# Reading a minibinder's interface with a Polaribacter HMA domain-containing protein

The target is an HMA domain-containing protein from Polaribacter glomeratus; the sequence shown may be just one domain of it. The site is a set of strands and neighboring loops, mixing exposed hydrophobic side chains with polar and charged ones.

Target sequence: MNKKKKKMKTKNNEKKSLRKTISYLFFFIILIFSNCNKDDTQPNCGCDSETKAIINESTQLIGAITYKEQTQSNSYYTNRYWITITDSSCSNCAQHMIVCNEDLITNEILSILNSQTSLNVKFSGELKEVCEKRFDISNISYQLLTLTKIELQ

Starting binder, a 91-residue minibinder: QSGPVDWRQFGRDLYEAAKDVMAMKNPSDEDYEALFEKLKAVFAKHFNLNEARIRLLREMLETYKRGFRAGEAKPADLVEIMDSLGFIFAQ

Predicted complex (target, then binder):
Amino acid sequence: MNKKKKKMKTKNNEKKSLRKTISYLFFFIILIFSNCNKDDTQPNCGCDSETKAIINESTQLIGAITYKEQTQSNSYYTNRYWITITDSSCSNCAQHMIVCNEDLITNEILSILNSQTSLNVKFSGELKEVCEKRFDISNISYQLLTLTKIELQ
Amino acid sequence: QSGPVDWRQFGRDLYEAAKDVMAMKNPSDEDYEALFEKLKAVFAKHFNLNEARIRLLREMLETYKRGFRAGEAKPADLVEIMDSLGFIFAQ
């Protein structure tokens, strides 16, 4: 039998020492640029990242605030408060905004959420990019939200 | 906001309906059809269903199925997608 053995890709393991060296260089590069304060090193995603959009208080935007419980170990942004907006003119639209600064959520709202599983709120804040790569389904979006105001509708 | 939706129980019901498919390495078309029937029951428990809503549920499950088979979706996305559909139905 002279069938060519399948060409097994024998690509080597990535060198662990190289990855460690790259990590040290990244940290060292940050220190070299440090004649600015540390706050100049803004991450690409997350609650401390660049504001991508602003929801002005004057917009009087309404969303449903809920508490997203963890139901499995690989859930996204669980044990957090979410504000969700749907649009009656779009039958498959949802915008999920995961709250960064939960201390802005008032005790009144928290008390109601213990007896109701959702509540309509009027809110404003700054939208930021989530870090988790999510499977995109058209017209469903996920963002982080730093609240500037939240109140009962 | 009409009728009360128990979002925590809805989330638990979704997980219970989906957990077997979520644990499978390569769910078959028959597995997804069985899941669709379970999801219809979960959504009927918490919302009013009509033909348009049932079609949308199937469309979203089919989209997940294609995404999972393409290596683009993960099992957690299934439950998240269905939870999002619940908010759409609640409006």

All structures and binding outcomes here are computed, and none comes from an experiment.

Initially, binder helix 1 lies by the target's Glu69, Thr71 and Gln72, while helices 3 and 4 surround its Phe135 and Ile137. Helix 4 continues across the strands. Each mutant is made from, and compared with, the working design, the best so far.

## Helices 1 and 4 and the target's polar rim

What does Y15N, in helix 1, do to binding?

Result: The mutant is predicted to bind better and becomes the working design. Binder Tyr15 rests against the target's Thr71 and Gln72, whereas the smaller Asn15 touches Thr71 and hydrogen-bonds to it. An amide plausibly suits this polar loop.

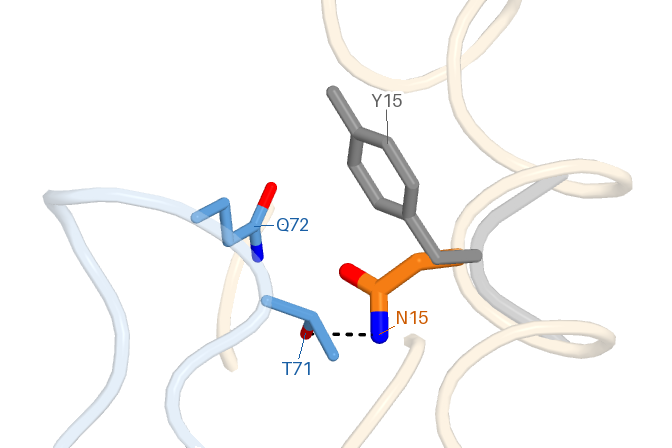
Y15N beside target Thr71 and Gln72, with the old side chain gray, the new one orange and target residues blue. In every panel, a dashed line is a polar contact in that particular model; the text goes by what most predictions agree on, which may be fewer bonds.

What follows from combining G11R in helix 1, A41R in helix 2 and A76H in helix 4?

Result: Predicted binding is much stronger, and all three changes are kept. Binder Gly11 only grazes target Thr71, but Arg11 reaches out to hydrogen-bond with Thr66 and the Tyr67 backbone, despite the like charge of nearby Lys68. Binder His76 extends alanine's contact with target Tyr76 to Asn74 and Ser75. Position 41 makes no lasting target contact either way. The added reach at 11 and 76 may explain the gain, though neither is tested alone.

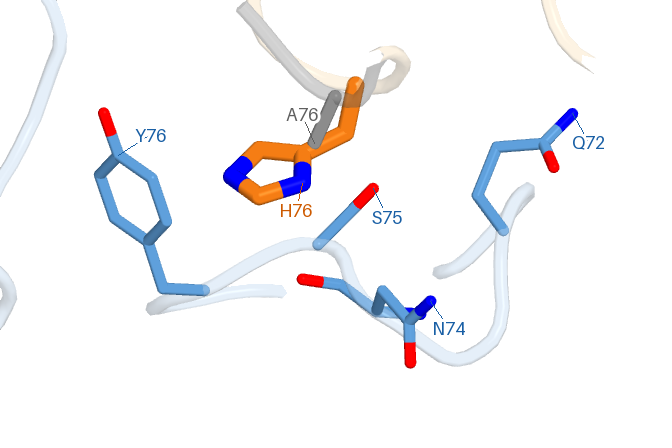
A76H with target Gln72, Asn74, Ser75 and Tyr76.

How does N15Y fare alongside D77E in helix 4?

Result: Together they are expected to enhance affinity, and both enter the working design. Binder Tyr15 trades asparagine's hydrogen bonds for packing on target Thr71 and Gln72. Binder Glu77, longer than aspartate, still touches target Phe135 and adds a hydrogen bond to its backbone. Binder Glu80 and Asp83 lose their salt bridges to target Lys68, with Glu80 now pairing with Arg134. Since tyrosine loses to asparagine earlier, either Glu77 drives the gain or the preference at 15 depends on its surroundings.

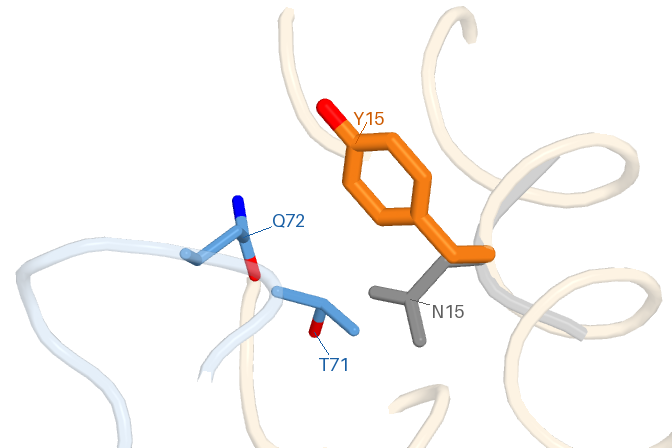
N15Y beside target Thr71 and Gln72.

## The Phe135 loop and the charged flanks

What happens with A73L, in the loop between helices 3 and 4?

Result: This change is predicted to be very damaging. Binder Leu73 keeps alanine's contact with target Phe135 and adds Ile137. However, binder Thr63 and Glu72 lose touch with Phe135, and Glu77 loses its hydrogen bond. The extra bulk probably disturbs the fit around the ring.

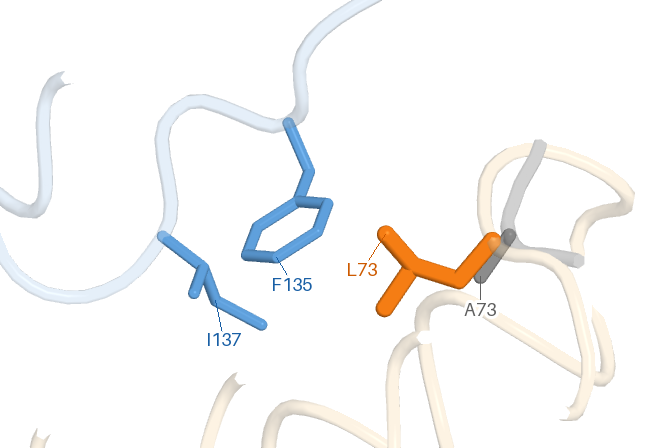
A73L with target Phe135 and Ile137.

What about R11Y in helix 1 with E80L in helix 4?

Result: The pair is predicted to bind far worse. Binder Tyr11 leans on target Thr71, giving up arginine's hydrogen bonds to Thr66 and Tyr67. Binder Leu80 meets target Tyr76 and Trp82 but cannot form glutamate's salt bridge to Arg134. The new packing seems a poor exchange for these polar links.

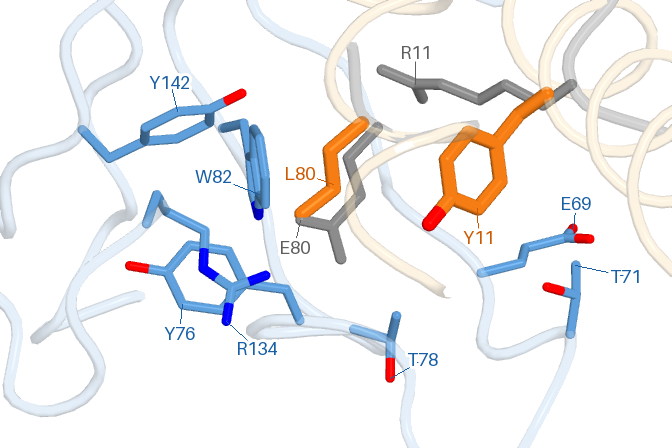
R11Y and E80L among target residues including Thr71, Tyr76, Trp82 and Arg134.

Where does R12W in helix 1, joined by E80I and I88T in helix 4, lead?

Result: Predicted binding is far weaker. No reliable bound arrangement emerges, so the new contacts are unknown. The changes remove the charges that pair binder Arg12 with target Glu69 and binder Glu80 with Arg134. They also shrink binder Ile88, which sits on target Asn92, Cys93 and Ala94. Any of these could contribute.

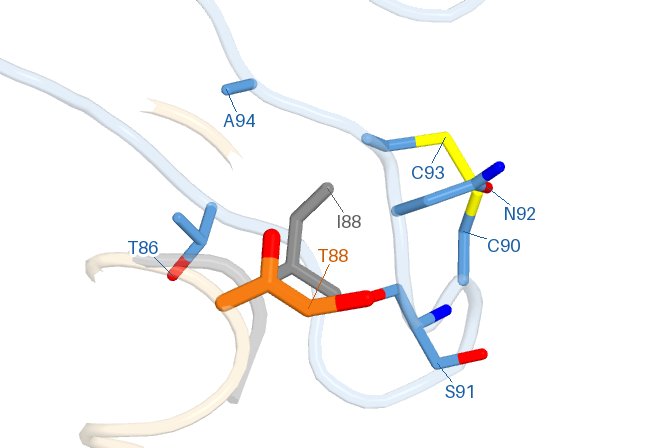
I88T near target Asn92, Cys93 and Ala94.

## Helix 4 across the target's strands and loops

How does the binder take E72Y, in the loop before helix 4, with S84N in that helix?

Result: The combination is expected to reduce affinity sharply, and its placement on the target is uncertain. In the working design, binder Glu72 touches target Phe135, while Ser84 hydrogen-bonds to His96 and sits against Ile140. Both replacements are larger, so crowding is one possible cause.

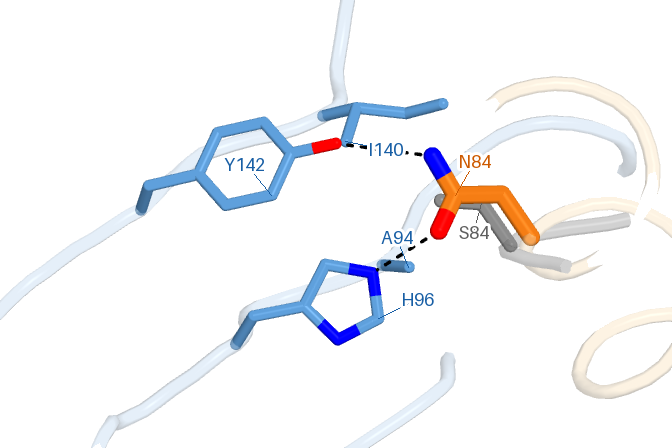
S84N near target Ala94, His96, Ile140 and Tyr142.

What does I81V do on its own?

Result: It is predicted to be harmful. Binder residue 81 touches target Ile137 both before and after, so the contacts do not explain the drop. Valine is one carbon smaller and may fill the space less well.

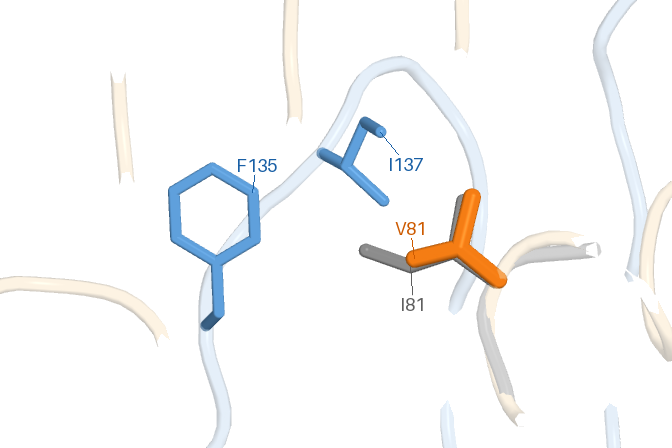
I81V with target Phe135 and Ile137.

And I81W with S84L, plus Q91H at the binder's C-terminus?

Result: This mutant is predicted to bind much worse, and the model cannot dock it with confidence. Tryptophan adds bulk where binder Ile81 meets target Ile137. Leucine cannot make binder Ser84's hydrogen bond to target His96, and histidine may not reproduce binder Gln91's bond to Thr86. Their individual effects cannot be separated.

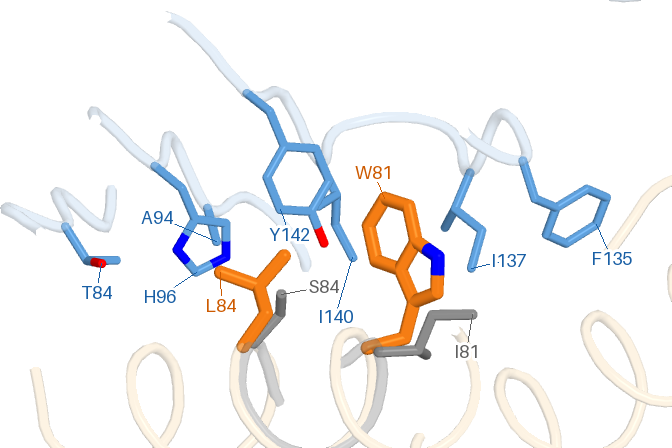
S84L and I81W, laid onto the earlier design's pose, near target His96, Phe135, Ile137 and Ile140.

## Around the target's Phe135, Arg134 and Tyr76

What comes of G67S in helix 3 together with E72D?

Result: The two are expected to reduce affinity. Binder Ser67 presses on target Phe135, which glycine only brushes, but the shorter Asp72 nearly loses glutamate's contact with it. Binder Thr63 also comes away from the ring. The new contact apparently fails to offset these losses.

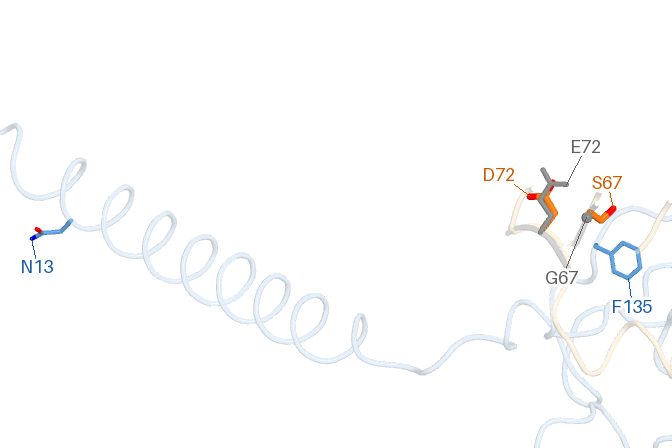
E72D and G67S around target Phe135.

How does I81V behave when E80Y accompanies it?

Result: Predicted binding is weaker. Binder Tyr80 gives up the salt bridge to target Arg134, instead contacting Lys68, Tyr76 and Trp82 and hydrogen-bonding to the Tyr76 backbone. Binder Val81 stays on target Ile137. Because I81V alone gives a broadly similar setback, tyrosine may replace much of what glutamate provides.

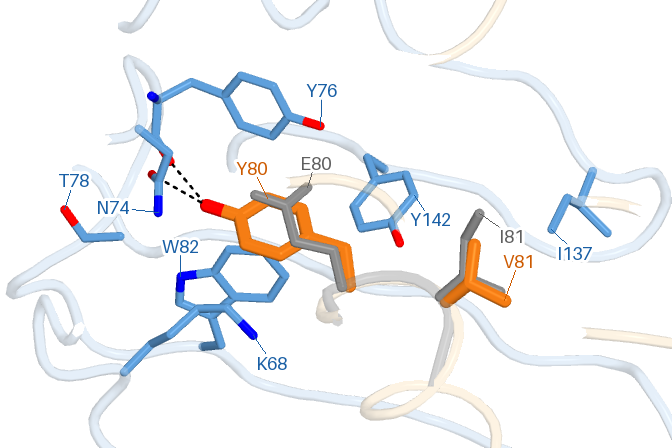
E80Y and I81V with target Lys68, Tyr76, Trp82 and Ile137.

What if E80L is paired with R8K in helix 1?

Result: The pairing is predicted to be highly damaging. Binder Lys8 preserves the salt bridge to target Glu69 but lacks arginine's packing on Glu69 and Thr117. Binder Leu80 again trades the Arg134 salt bridge for contact with target Tyr76. Both mutants carrying E80L fare badly, which casts suspicion on it without isolating it.

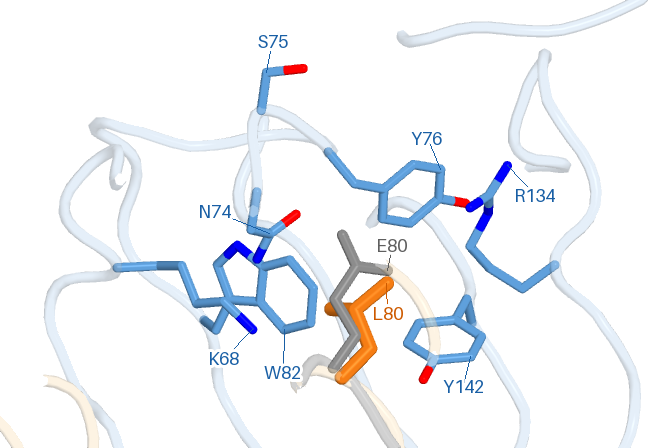
E80L near target Lys68, Tyr76, Trp82 and Arg134.

What is the effect of Y64E, in helix 3?

Result: The change is expected to reduce affinity greatly. Binder Tyr64 has little contact with target Phe135; Glu64 lies against it, while binder Glu77 loses its packing there. Another charge beside this hydrophobic ring may be costly, or tyrosine may support the binder's own fold.

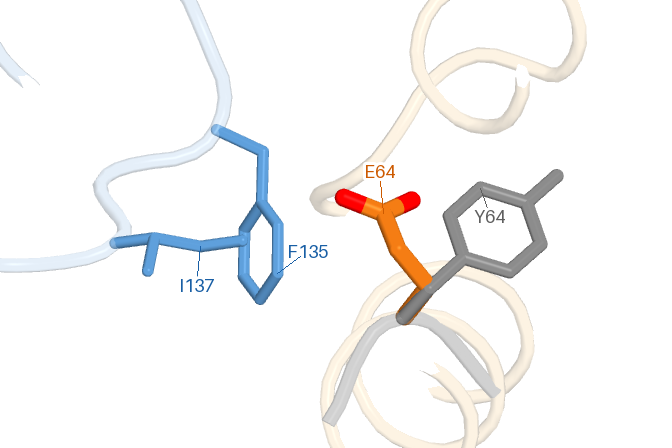
Y64E with target Phe135 and Ile137.

How do Y15F in helix 1 and H76R and E80M in helix 4 work together?

Result: The mutant is predicted to bind far worse. Binder Phe15 keeps tyrosine's contact with target Gln72 but loses Thr71. Binder Arg76 abandons histidine's contacts with target Asn74, Ser75 and Tyr76 and approaches the positive Arg134. Binder Met80 touches target Tyr76 and Tyr142 but offers Arg134 no countercharge. Electrostatic repulsion plausibly adds to the lost contacts.

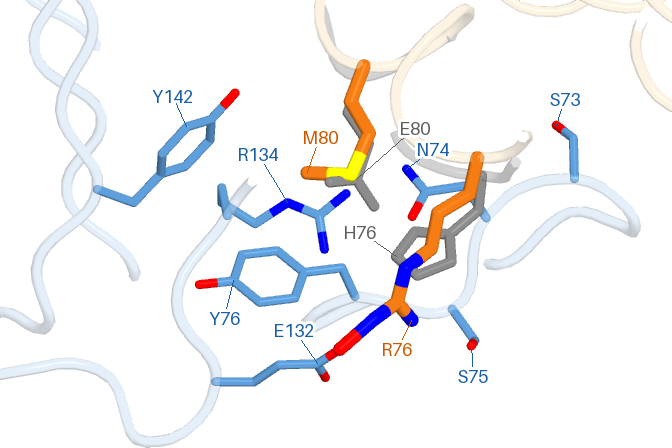
H76R and E80M near target Asn74, Ser75, Tyr76, Arg134 and Tyr142.

## The binder's N-terminal loop and helix 3

What does D6S, just before helix 1, do?

Result: It is predicted to be harmful. Binder Asp6 only skims target Thr117, as Ser6 does Gln116, yet binder Val5 loses its backbone hydrogen bond to Thr117. Aspartate may help by holding this loop in shape.

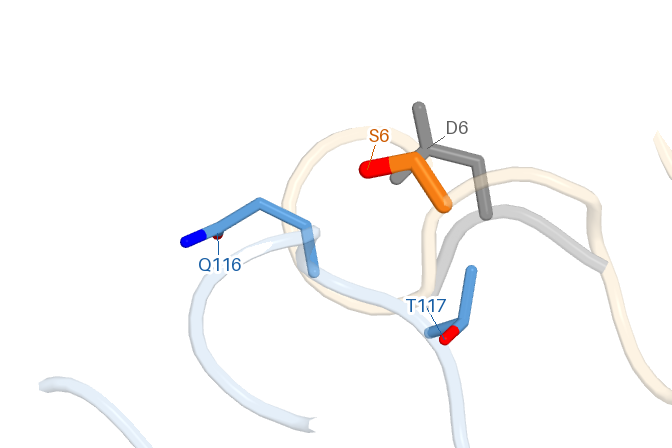
D6S near target Gln116 and Thr117.

What happens when V5H, in the same loop, joins G67Y in helix 3?

Result: Predicted binding is much weaker. Binder His5 loses valine's backbone hydrogen bond to target Thr117. Binder Tyr67 gains the Phe135 contact that glycine mostly lacks, but Thr63 and Glu72 lose theirs, and Glu80 parts from target Arg134. As with serine, a side chain at 67 may displace its neighbors.

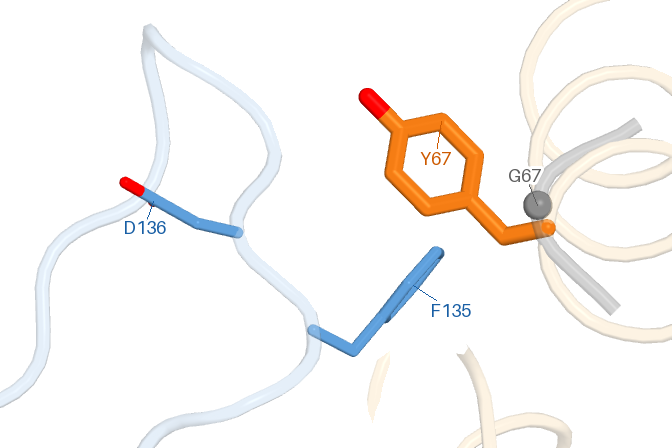
G67Y beside target Phe135 and Asp136.

## What this target wants from a binder

The best design overall is the third mutant, which differs from the start by G11R, A41R, A76H and D77E and is predicted to bind far better than it.

Final sequence: QSGPVDWRQFRRDLYEAAKDVMAMKNPSDEDYEALFEKLKRVFAKHFNLNEARIRLLREMLETYKRGFRAGEAKPHELVEIMDSLGFIFAQ

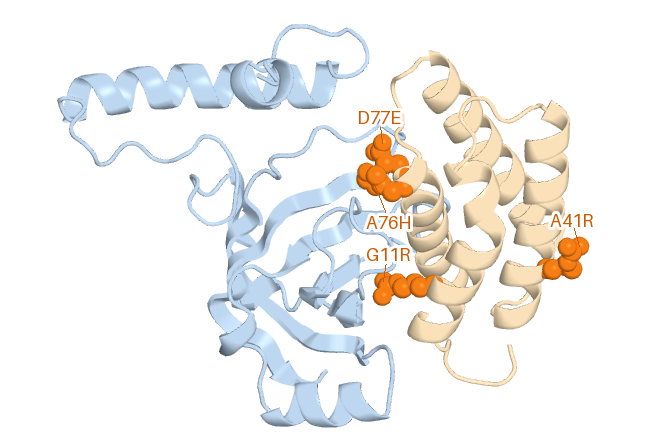
The final complex, with the target pale blue, the binder pale orange and side chains that differ from the start as orange spheres.

The predictions favor a close fit around target Phe135 and Ile137, made by binder Met60, Thr63, Glu72, Ala73, Glu77 and Ile81. They prefer alanine to leucine at 73, isoleucine to valine at 81 and tyrosine to glutamate at 64. Glycine appears the safest choice at 67.

On the polar rim, the favored design places long, positive Arg8 and Arg12 against target Glu69, and Arg11 within hydrogen-bonding reach of Thr66 and Tyr67. Binder His76 fits the Asn74 loop, and negative Glu80 complements target Arg134. Position 15 can hold tyrosine or asparagine, and Val5 and Asp6 are worth keeping by target Thr117.

Across the strands, it retains small, polar Ser84 at target His96, hydrophobic Phe87 and Ile88 beyond it, and Gln91 at target Thr86, though none of these is varied alone.

The predictions argue against crowding target Phe135, putting positive charge near Arg134, or exchanging the rim's polar links for hydrophobic contact alone.